The target is the addiction module toxin RelE from Spirochaetota, possibly a single domain of it.

Target sequence: MPTFEKQWKEANLSDDDLKDLEVFLCEHPEAGDLIQGTGGLRKLRWSIPGKGKSGGIRTLYVDFAAYEQIHMITCFRKANKESLSKAEKQSIKSLIDQIKDNLRKKRSSK

Starting antibody Fv (heavy chain H:, light chain L:, each numbered sequentially): VH: QVQLQQWGAGLLKPSETLSLTCGVYGEFSSRSYWSWVRQPPGKRLEWIGEISYDGTTYYHPSLKSRVTISLDMSKNQFSLNLTSVTAADTAVYFCARQVNHGQPLFDPWGQGTLVTVSS VL: DIQMTQSPSFVSASVGDRVTITCRASQGIAYELAWYQQKPGKAPKLVIYAAKYLHSGVPSRFSGSGSGTEFTLTISSLQPEDFATYYCQHNYDDVSFGQGTKLEIK

Predicted complex (target, then binder):
Amino acid sequence: MPTFEKQWKEANLSDDDLKDLEVFLCEHPEAGDLIQGTGGLRKLRWSIPGKGKSGGIRTLYVDFAAYEQIHMITCFRKANKESLSKAEKQSIKSLIDQIKDNLRKKRSSK
Amino acid sequence: QVQLQQWGAGLLKPSETLSLTCGVYGEFSSRSYWSWVRQPPGKRLEWIGEISYDGTTYYHPSLKSRVTISLDMSKNQFSLNLTSVTAADTAVYFCARQVNHGQPLFDPWGQGTLVTVSS
Amino acid sequence: DIQMTQSPSFVSASVGDRVTITCRASQGIAYELAWYQQKPGKAPKLVIYAAKYLHSGVPSRFSGSGSGTEFTLTISSLQPEDFATYYCQHNYDDVSFGQGTKLEIK
């Protein structure tokens, strides 16, 4: 699974573009649609600069509200990928469960 | 905080070239698109076109043959030229910053310039 | 091209009224719809972005909803300063605005 940072750079998007998305998600963590079978993954269409011919970029993230953290999981252009496969959903669910367990353990140790 | 202020001649004869300039005051983002929008009297807003910080332009197809938008990074200004004007080009012209705020949208806007094309 | 149609074109209402304005897109535009307020002789001001979120400094009596092709702007208790023309706008494939809804005091 490519990292969010790698995919963002491959879409020719800057750190400043990412800042805009981060600000929006911090203000509206529920904006993305929940993806079934992933344990909390959300998908948000994010418009790419340049009008009339742009395909949106799909950004995938999880809001761990109890821990006040948003984790950016991956992103892709619609032209390159329509949806997640069953195997990809299972892989992402495992990752999300692991992150959640790590956050729970961190809080308990304090 | 960004503010836009625009200027240029407001009275034209048919066949002349409309020329307006918009000054950008405050933080000048390299990620913004700089746009022109017009509003004929009593009618809806009509997007004209925009220019990105790298000089790439996008124009409304109906105006593409007559419109030029230019960016001067050294002065933090962008401009609109619309050639061969007619009475149909009479409108209030606004400059605006286009930003991503959940979607591409316009904020802020310049104060507007009424351009009248006489008969 | 995506056409934006607002209804009604005109609303006459009193201070304190609840007002709902509708915007319809000819094709789906997901959540990518903004609402602007424009007073005579002034530039438009952003009210709602991404269909439902309030722009900074806009009173909480304004709200937006909708997705796909149908969107609404609601003012829950009309104030004197709310009398203006309201425009919806999308940026999905091209840039276009609705024809506007003029809100006047009764």

All structures, and all verdicts on whether an edit strengthens, weakens or maintains binding, come from computation rather than measurement.

## Trial 1

What follows from combining H:Asn100→Leu in CDR-H3 with L:Glu32→Tyr in CDR-L1?

Result: Computed binding goes down sharply, and no reliable pose emerges. H:Asn100 rested against target Trp46, while L:Glu32 formed a salt bridge with target Arg45 and a hydrogen bond with Ser47. Losing that charge pair plausibly hurts, but either edit could be responsible.

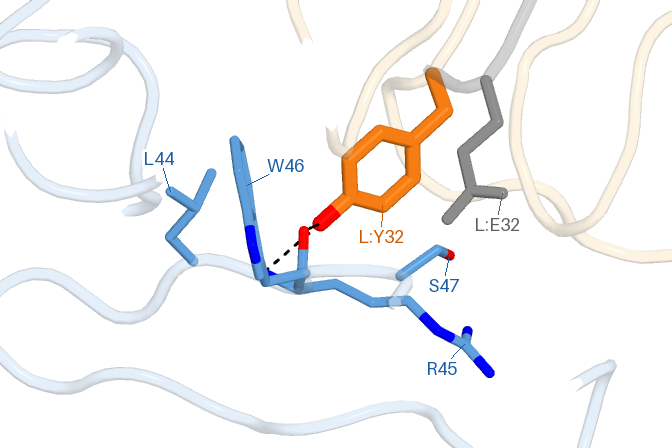
L:Glu32→Tyr beside target Arg45 and Ser47, with the old side chain gray, the new orange and target residues blue. The close-ups each come from a single predicted structure, whose polar contacts are dashed; only those that persist from model to model count as bonds in the text.

## Trial 2

Can L:Tyr53→Arg work in CDR-L2?

Result: It is predicted to be very harmful, leaving the pose uncertain. The tyrosine lay against target Phe24 and His28 and hydrogen-bonded to Glu30. Arginine could pair with a glutamate, but probably cannot replace the ring's packing.

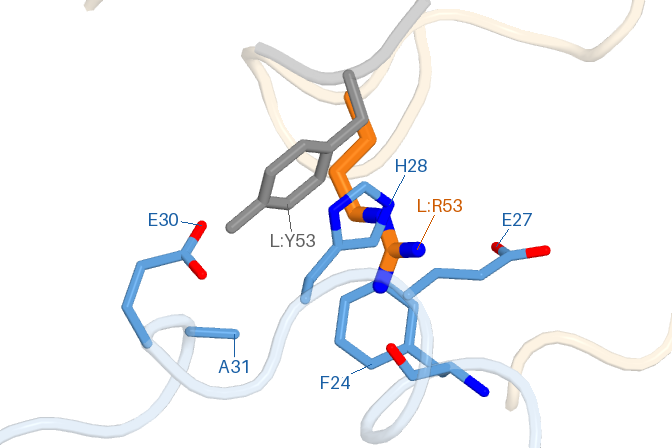
L:Tyr53→Arg, overlaid on the earlier pose, near target Phe24, His28 and Glu30.

## Trial 3

What does H:His101→Lys do in CDR-H3?

Result: Computed binding goes up, and the edit joins the baseline. Histidine grazed target Phe24 and Glu27, and lysine only brushes Phe24, so contacts do not explain the gain. A positive charge may suit this acidic helix.

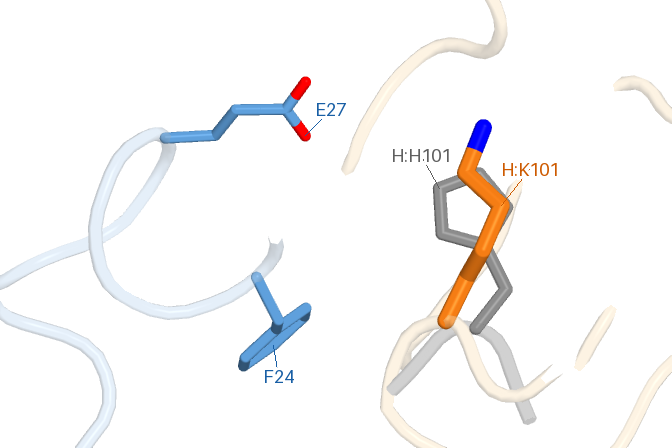
H:His101→Lys near target Phe24 and Glu27.

## Trial 4

How does L:Tyr53→Lys fare?

Result: The edit is computed to be strongly unfavorable, with no dependable pose. Like arginine, lysine offers a flexible, charged chain where a flat ring met target Phe24 and His28, suggesting that shape matters here.

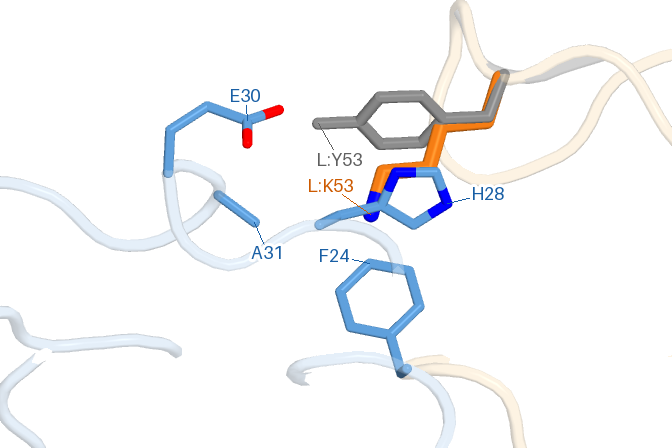
L:Tyr53→Lys, overlaid on the earlier pose, near target Phe24, His28 and Glu30.

## Trial 5

What about H:Gln98→Met in CDR-H3 with L:Tyr92→Arg in CDR-L3?

Result: The pair is predicted to be harmless but brings no gain, so the baseline stands. Methionine takes over glutamine's contact with target Pro49. The new arginine lies against target Arg45 as tyrosine did, despite bringing like charges together.

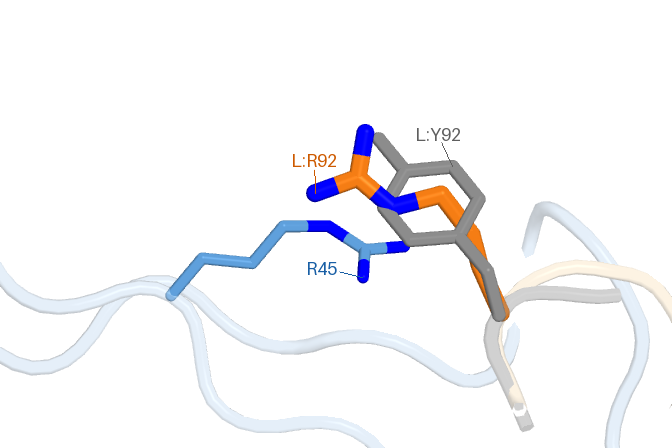
L:Tyr92→Arg beside target Arg45.

## Trial 6

Does H:Tyr58→Asn matter in CDR-H2?

Result: Computed binding holds steady, and the baseline keeps tyrosine. The ring's packing against target Gly50 gives way to a hydrogen bond with that residue's backbone, apparently an even trade.

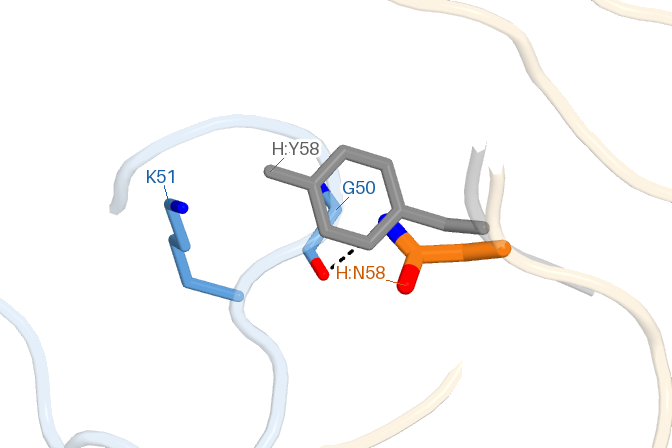
H:Tyr58→Asn near target Gly50 and Lys51.

## Trial 7

What happens with H:Asn100→Tyr?

Result: Computed binding goes down steeply, and the complex cannot be placed with confidence. In the baseline, asparagine sits against target Asp20 and Trp46 and hydrogen-bonds to the Ser47 backbone. A bulky ring probably cannot reproduce this compact, polar fit.

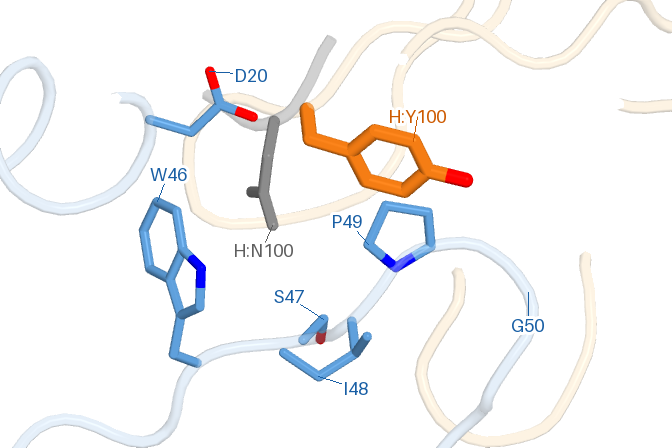
H:Asn100→Tyr among target Asp20, Trp46 and Ser47.

## Trial 8

How does L:Tyr92→Met compare?

Result: It is computed to be neutral and is not kept. Tyrosine packed against target Arg45, whereas methionine only skims Arg45 and Gly55. L:Glu32 gains packing against Arg45, which may compensate.

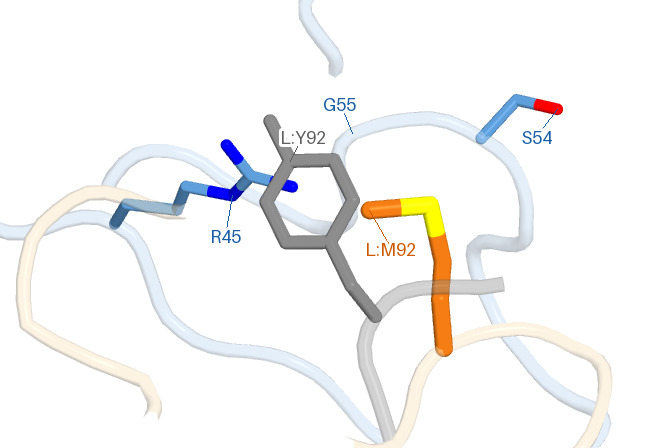
L:Tyr92→Met near target Arg45, Ser54 and Gly55.

## Trial 9

What comes of H:Glu50→Leu in CDR-H2 with H:Pro104→Ser in CDR-H3?

Result: Computed binding is essentially unchanged, as is the baseline. Leucine presses on target Pro49, which glutamate only grazed. Serine retains just Pro49 from proline's contacts with target Ser47, Ile48 and Pro49, and H:Asn100 loses its packing on target Asp20. Gains and losses may cancel.

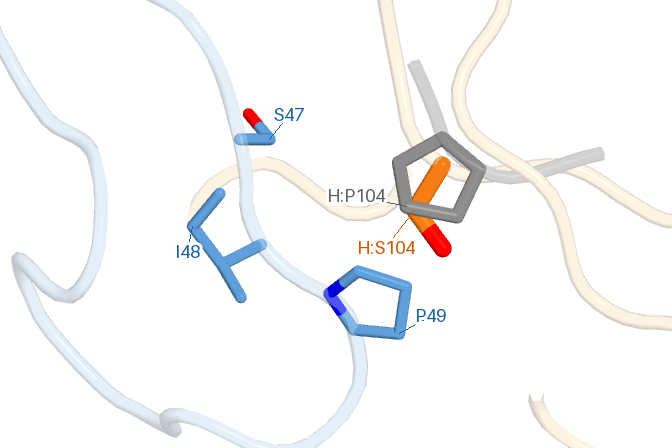
H:Pro104→Ser beside target Ser47, Ile48 and Pro49.

## Trial 10

What if L:Tyr53→Ile accompanies L:Tyr92→Ile?

Result: Together they are predicted to be very harmful, and no trustworthy pose is found. The tyrosines contacted the target's Phe24–His28–Glu30 patch and Arg45, respectively. Earlier trials make L:53 the likelier cause, since isoleucine has neither ring nor hydroxyl, but neither edit is isolated.

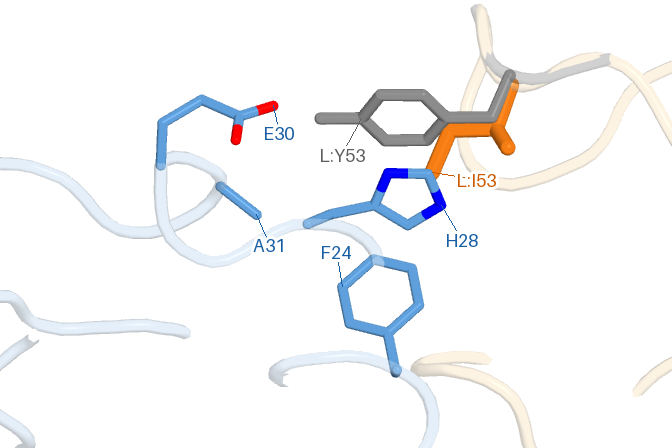
L:Tyr53→Ile, overlaid on the earlier pose, near target Phe24, His28 and Glu30.

## Trial 11

What is the effect of H:Gln98→Val?

Result: The edit is predicted to be helpful and enters the baseline. Both residues contact target Pro49, so no new partner explains the gain. A short, nonpolar side chain may fit the proline ring better than a long, polar one.

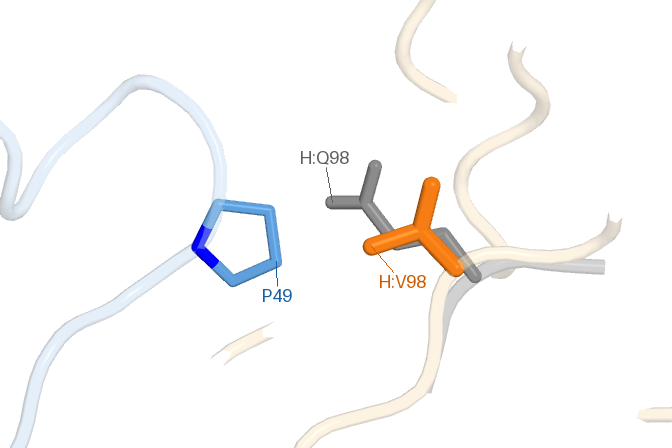
H:Gln98→Val beside target Pro49.

## Trial 12

How do L:Tyr31→Ile in CDR-L1 and L:Val95→Tyr in CDR-L3 perform together?

Result: Computed binding goes up, and both are carried forward. Isoleucine keeps the nonpolar contact with target Leu44 but gives up tyrosine's packing and backbone hydrogen bond at Arg45, against which L:Glu32 now packs. L:Tyr95 lightly reaches target Pro49, where valine had no steady contact. The credit cannot be divided between the edits.

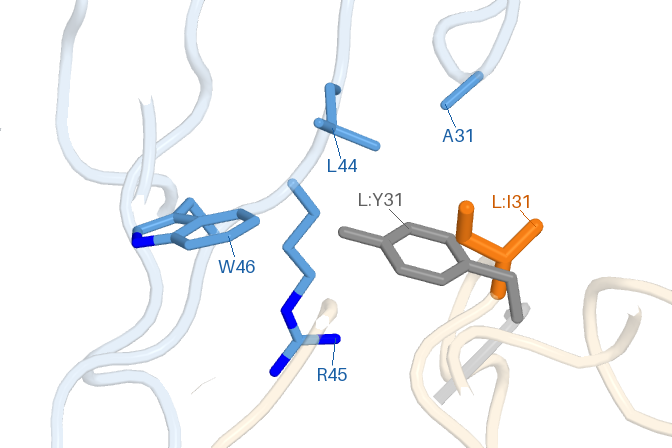
L:Tyr31→Ile near target Leu44, Arg45 and Trp46.

## Trial 13

What about H:Tyr58→Glu with H:Val98→Ile?

Result: The combination is computed to be strongly unfavorable. Glutamate still lies against target Gly50, but isoleucine makes only a glancing contact with Pro49, and L:Ile31 loses its packing on target Leu44. Either an unpaired charge or a poorly fitting branch could be the cause.

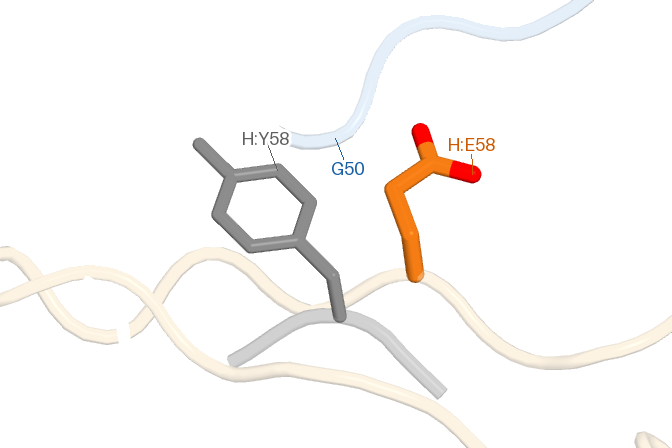
H:Tyr58→Glu beside target Gly50.

## Trial 14

What do L:Asp93→Ser and L:Asp94→Phe do in CDR-L3?

Result: Computed binding goes down heavily, with no convincing pose. L:Asp93 lay against target Lys53, while L:Asp94 had no steady partner. The pair removes two negative charges and adds bulk near a lysine-bearing target loop, and either change might matter.

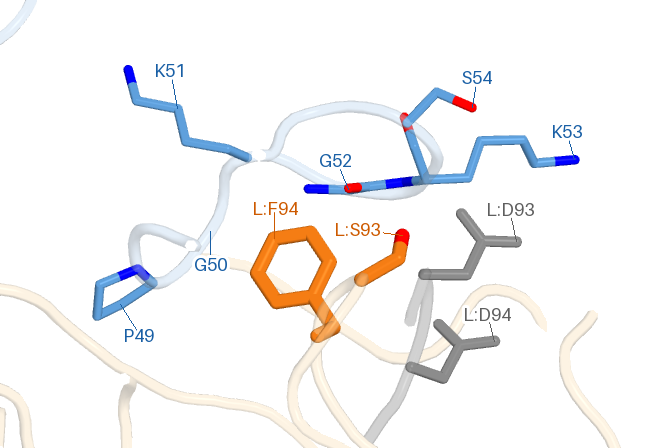
L:Asp93→Ser and L:Asp94→Phe, overlaid on the earlier pose, near target Pro49 through Ser54.

## Trial 15

And L:Asp93→Ser alone?

Result: This is predicted to be harmless, though it is not adopted. Serine preserves the contact with target Lys53, and H:Tyr58 gains a hydrogen bond to the target's Gly50 backbone. The previous loss therefore points to L:Asp94→Phe, alone or in combination.

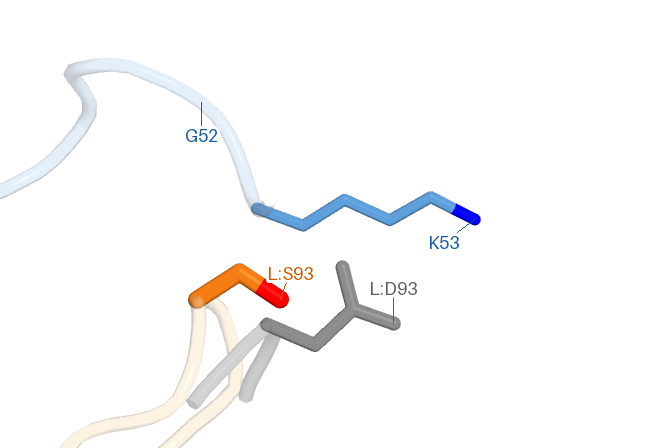
L:Asp93→Ser near target Gly52 and Lys53.

## Trial 16

How does H:Tyr58→Asn fare on the present baseline?

Result: Computed binding again stays about level, and tyrosine remains. This time asparagine merely brushes target Gly50, without the hydrogen bond, suggesting that neither that bond nor the ring's packing is essential.

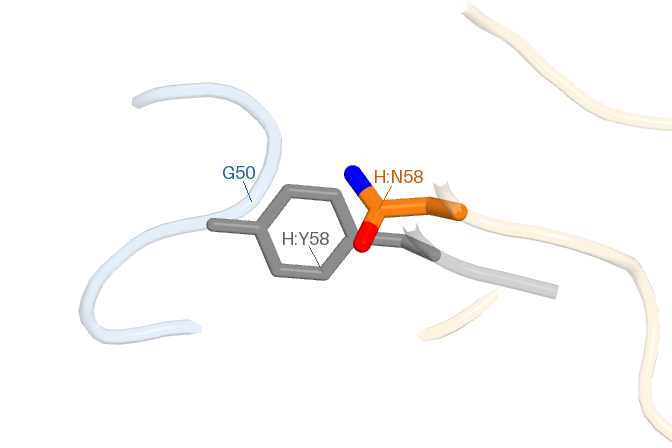
H:Tyr58→Asn beside target Gly50.

## Trial 17

What does H:Gly102→Tyr do in CDR-H3?

Result: It is predicted to be very harmful. Glycine grazed target Phe24, Arg45 and Trp46, and tyrosine only skims Phe24 and Trp46. New contacts appear, including H:Lys101 with target Val23 and H:Gln103 with Trp46. However, H:Asn100 loses both its Trp46 packing and its Ser47 backbone bond, and L:Asp93 leaves target Lys53. The added bulk seems to disturb the loop's fit.

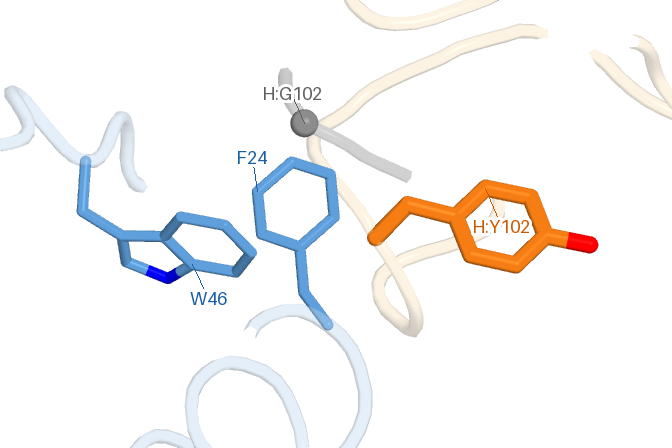
H:Gly102→Tyr, with the old binder overlaid on the new pose, near target Phe24 and Trp46.

## Trial 18

What follows from L:Ile29→Phe in CDR-L1?

Result: Computed binding goes down, and the baseline stands. Isoleucine lightly touched target Arg45, whereas phenylalanine has no steady partner. L:Ile31 and L:Tyr49 gain packing on target Phe24 and His28, respectively, but L:Glu32 loses its hydrogen bond to target Ser47. The larger residue may shift the loop.

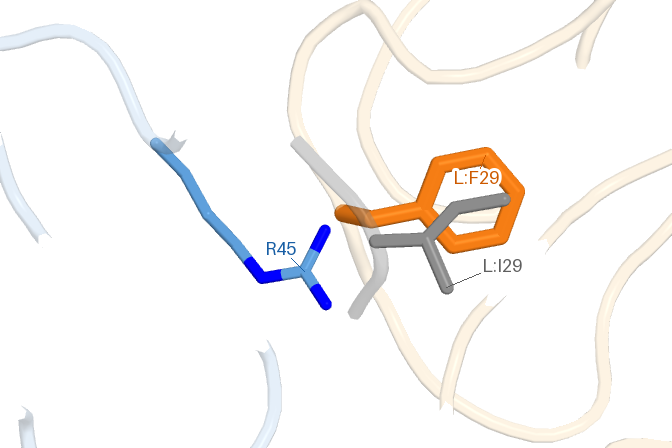
L:Ile29→Phe near target Arg45.

## What the predictions favor

The best design carries H:Gln98→Val, H:His101→Lys, L:Tyr31→Ile and L:Val95→Tyr. Its computed binding is far better than the starting design's, and its modelled interface is moderately confident.

Its sequence: VH: QVQLQQWGAGLLKPSETLSLTCGVYGEFSSRSYWSWVRQPPGKRLEWIGEISYDGTTYYHPSLKSRVTISLDMSKNQFSLNLTSVTAADTAVYFCARVVNKGQPLFDPWGQGTLVTVSS VL: DIQMTQSPSFVSASVGDRVTITCRASQGIAIELAWYQQKPGKAPKLVIYAAKYLHSGVPSRFSGSGSGTEFTLTISSLQPEDFATYYCQHNYDDYSFGQGTKLEIK

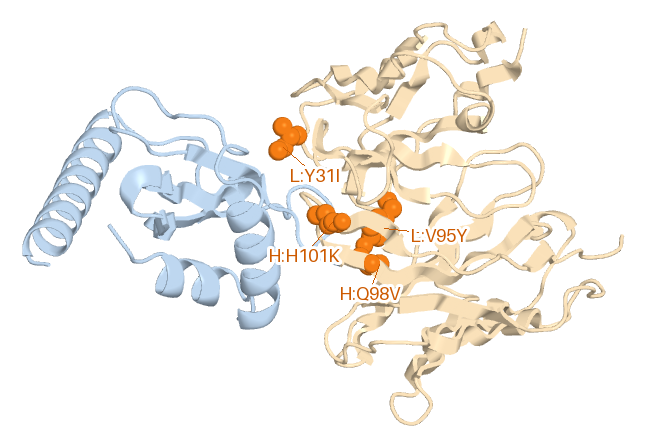
The whole final complex, with the target pale blue, the binder pale orange and side chains that differ from the start as orange spheres.

At target Phe24, His28 and Glu30, the predictions favor aromatic side chains that can hydrogen-bond: L:Tyr53, supported by framework L:Tyr49. Along the target's Leu44–Trp46 strand and adjoining Ser47, they favor nonpolar L:Ile31, acidic L:Glu32 and small, polar H:Asn100. Target Pro49 suits compact, nonpolar H:Val98, with H:Tyr33 and H:Pro104 alongside. Lysine is preferred to histidine at H:101, for uncertain reasons.

H:58, L:92 and L:93 tolerate some substitutions without predicted gain. The predictions argue against replacing the L:Tyr53 ring with a basic side chain, and against bulky aromatics at H:100, H:102, L:29 and probably L:94. Extra contacts elsewhere appear not to repay the loss of hydrogen bonds to target Ser47.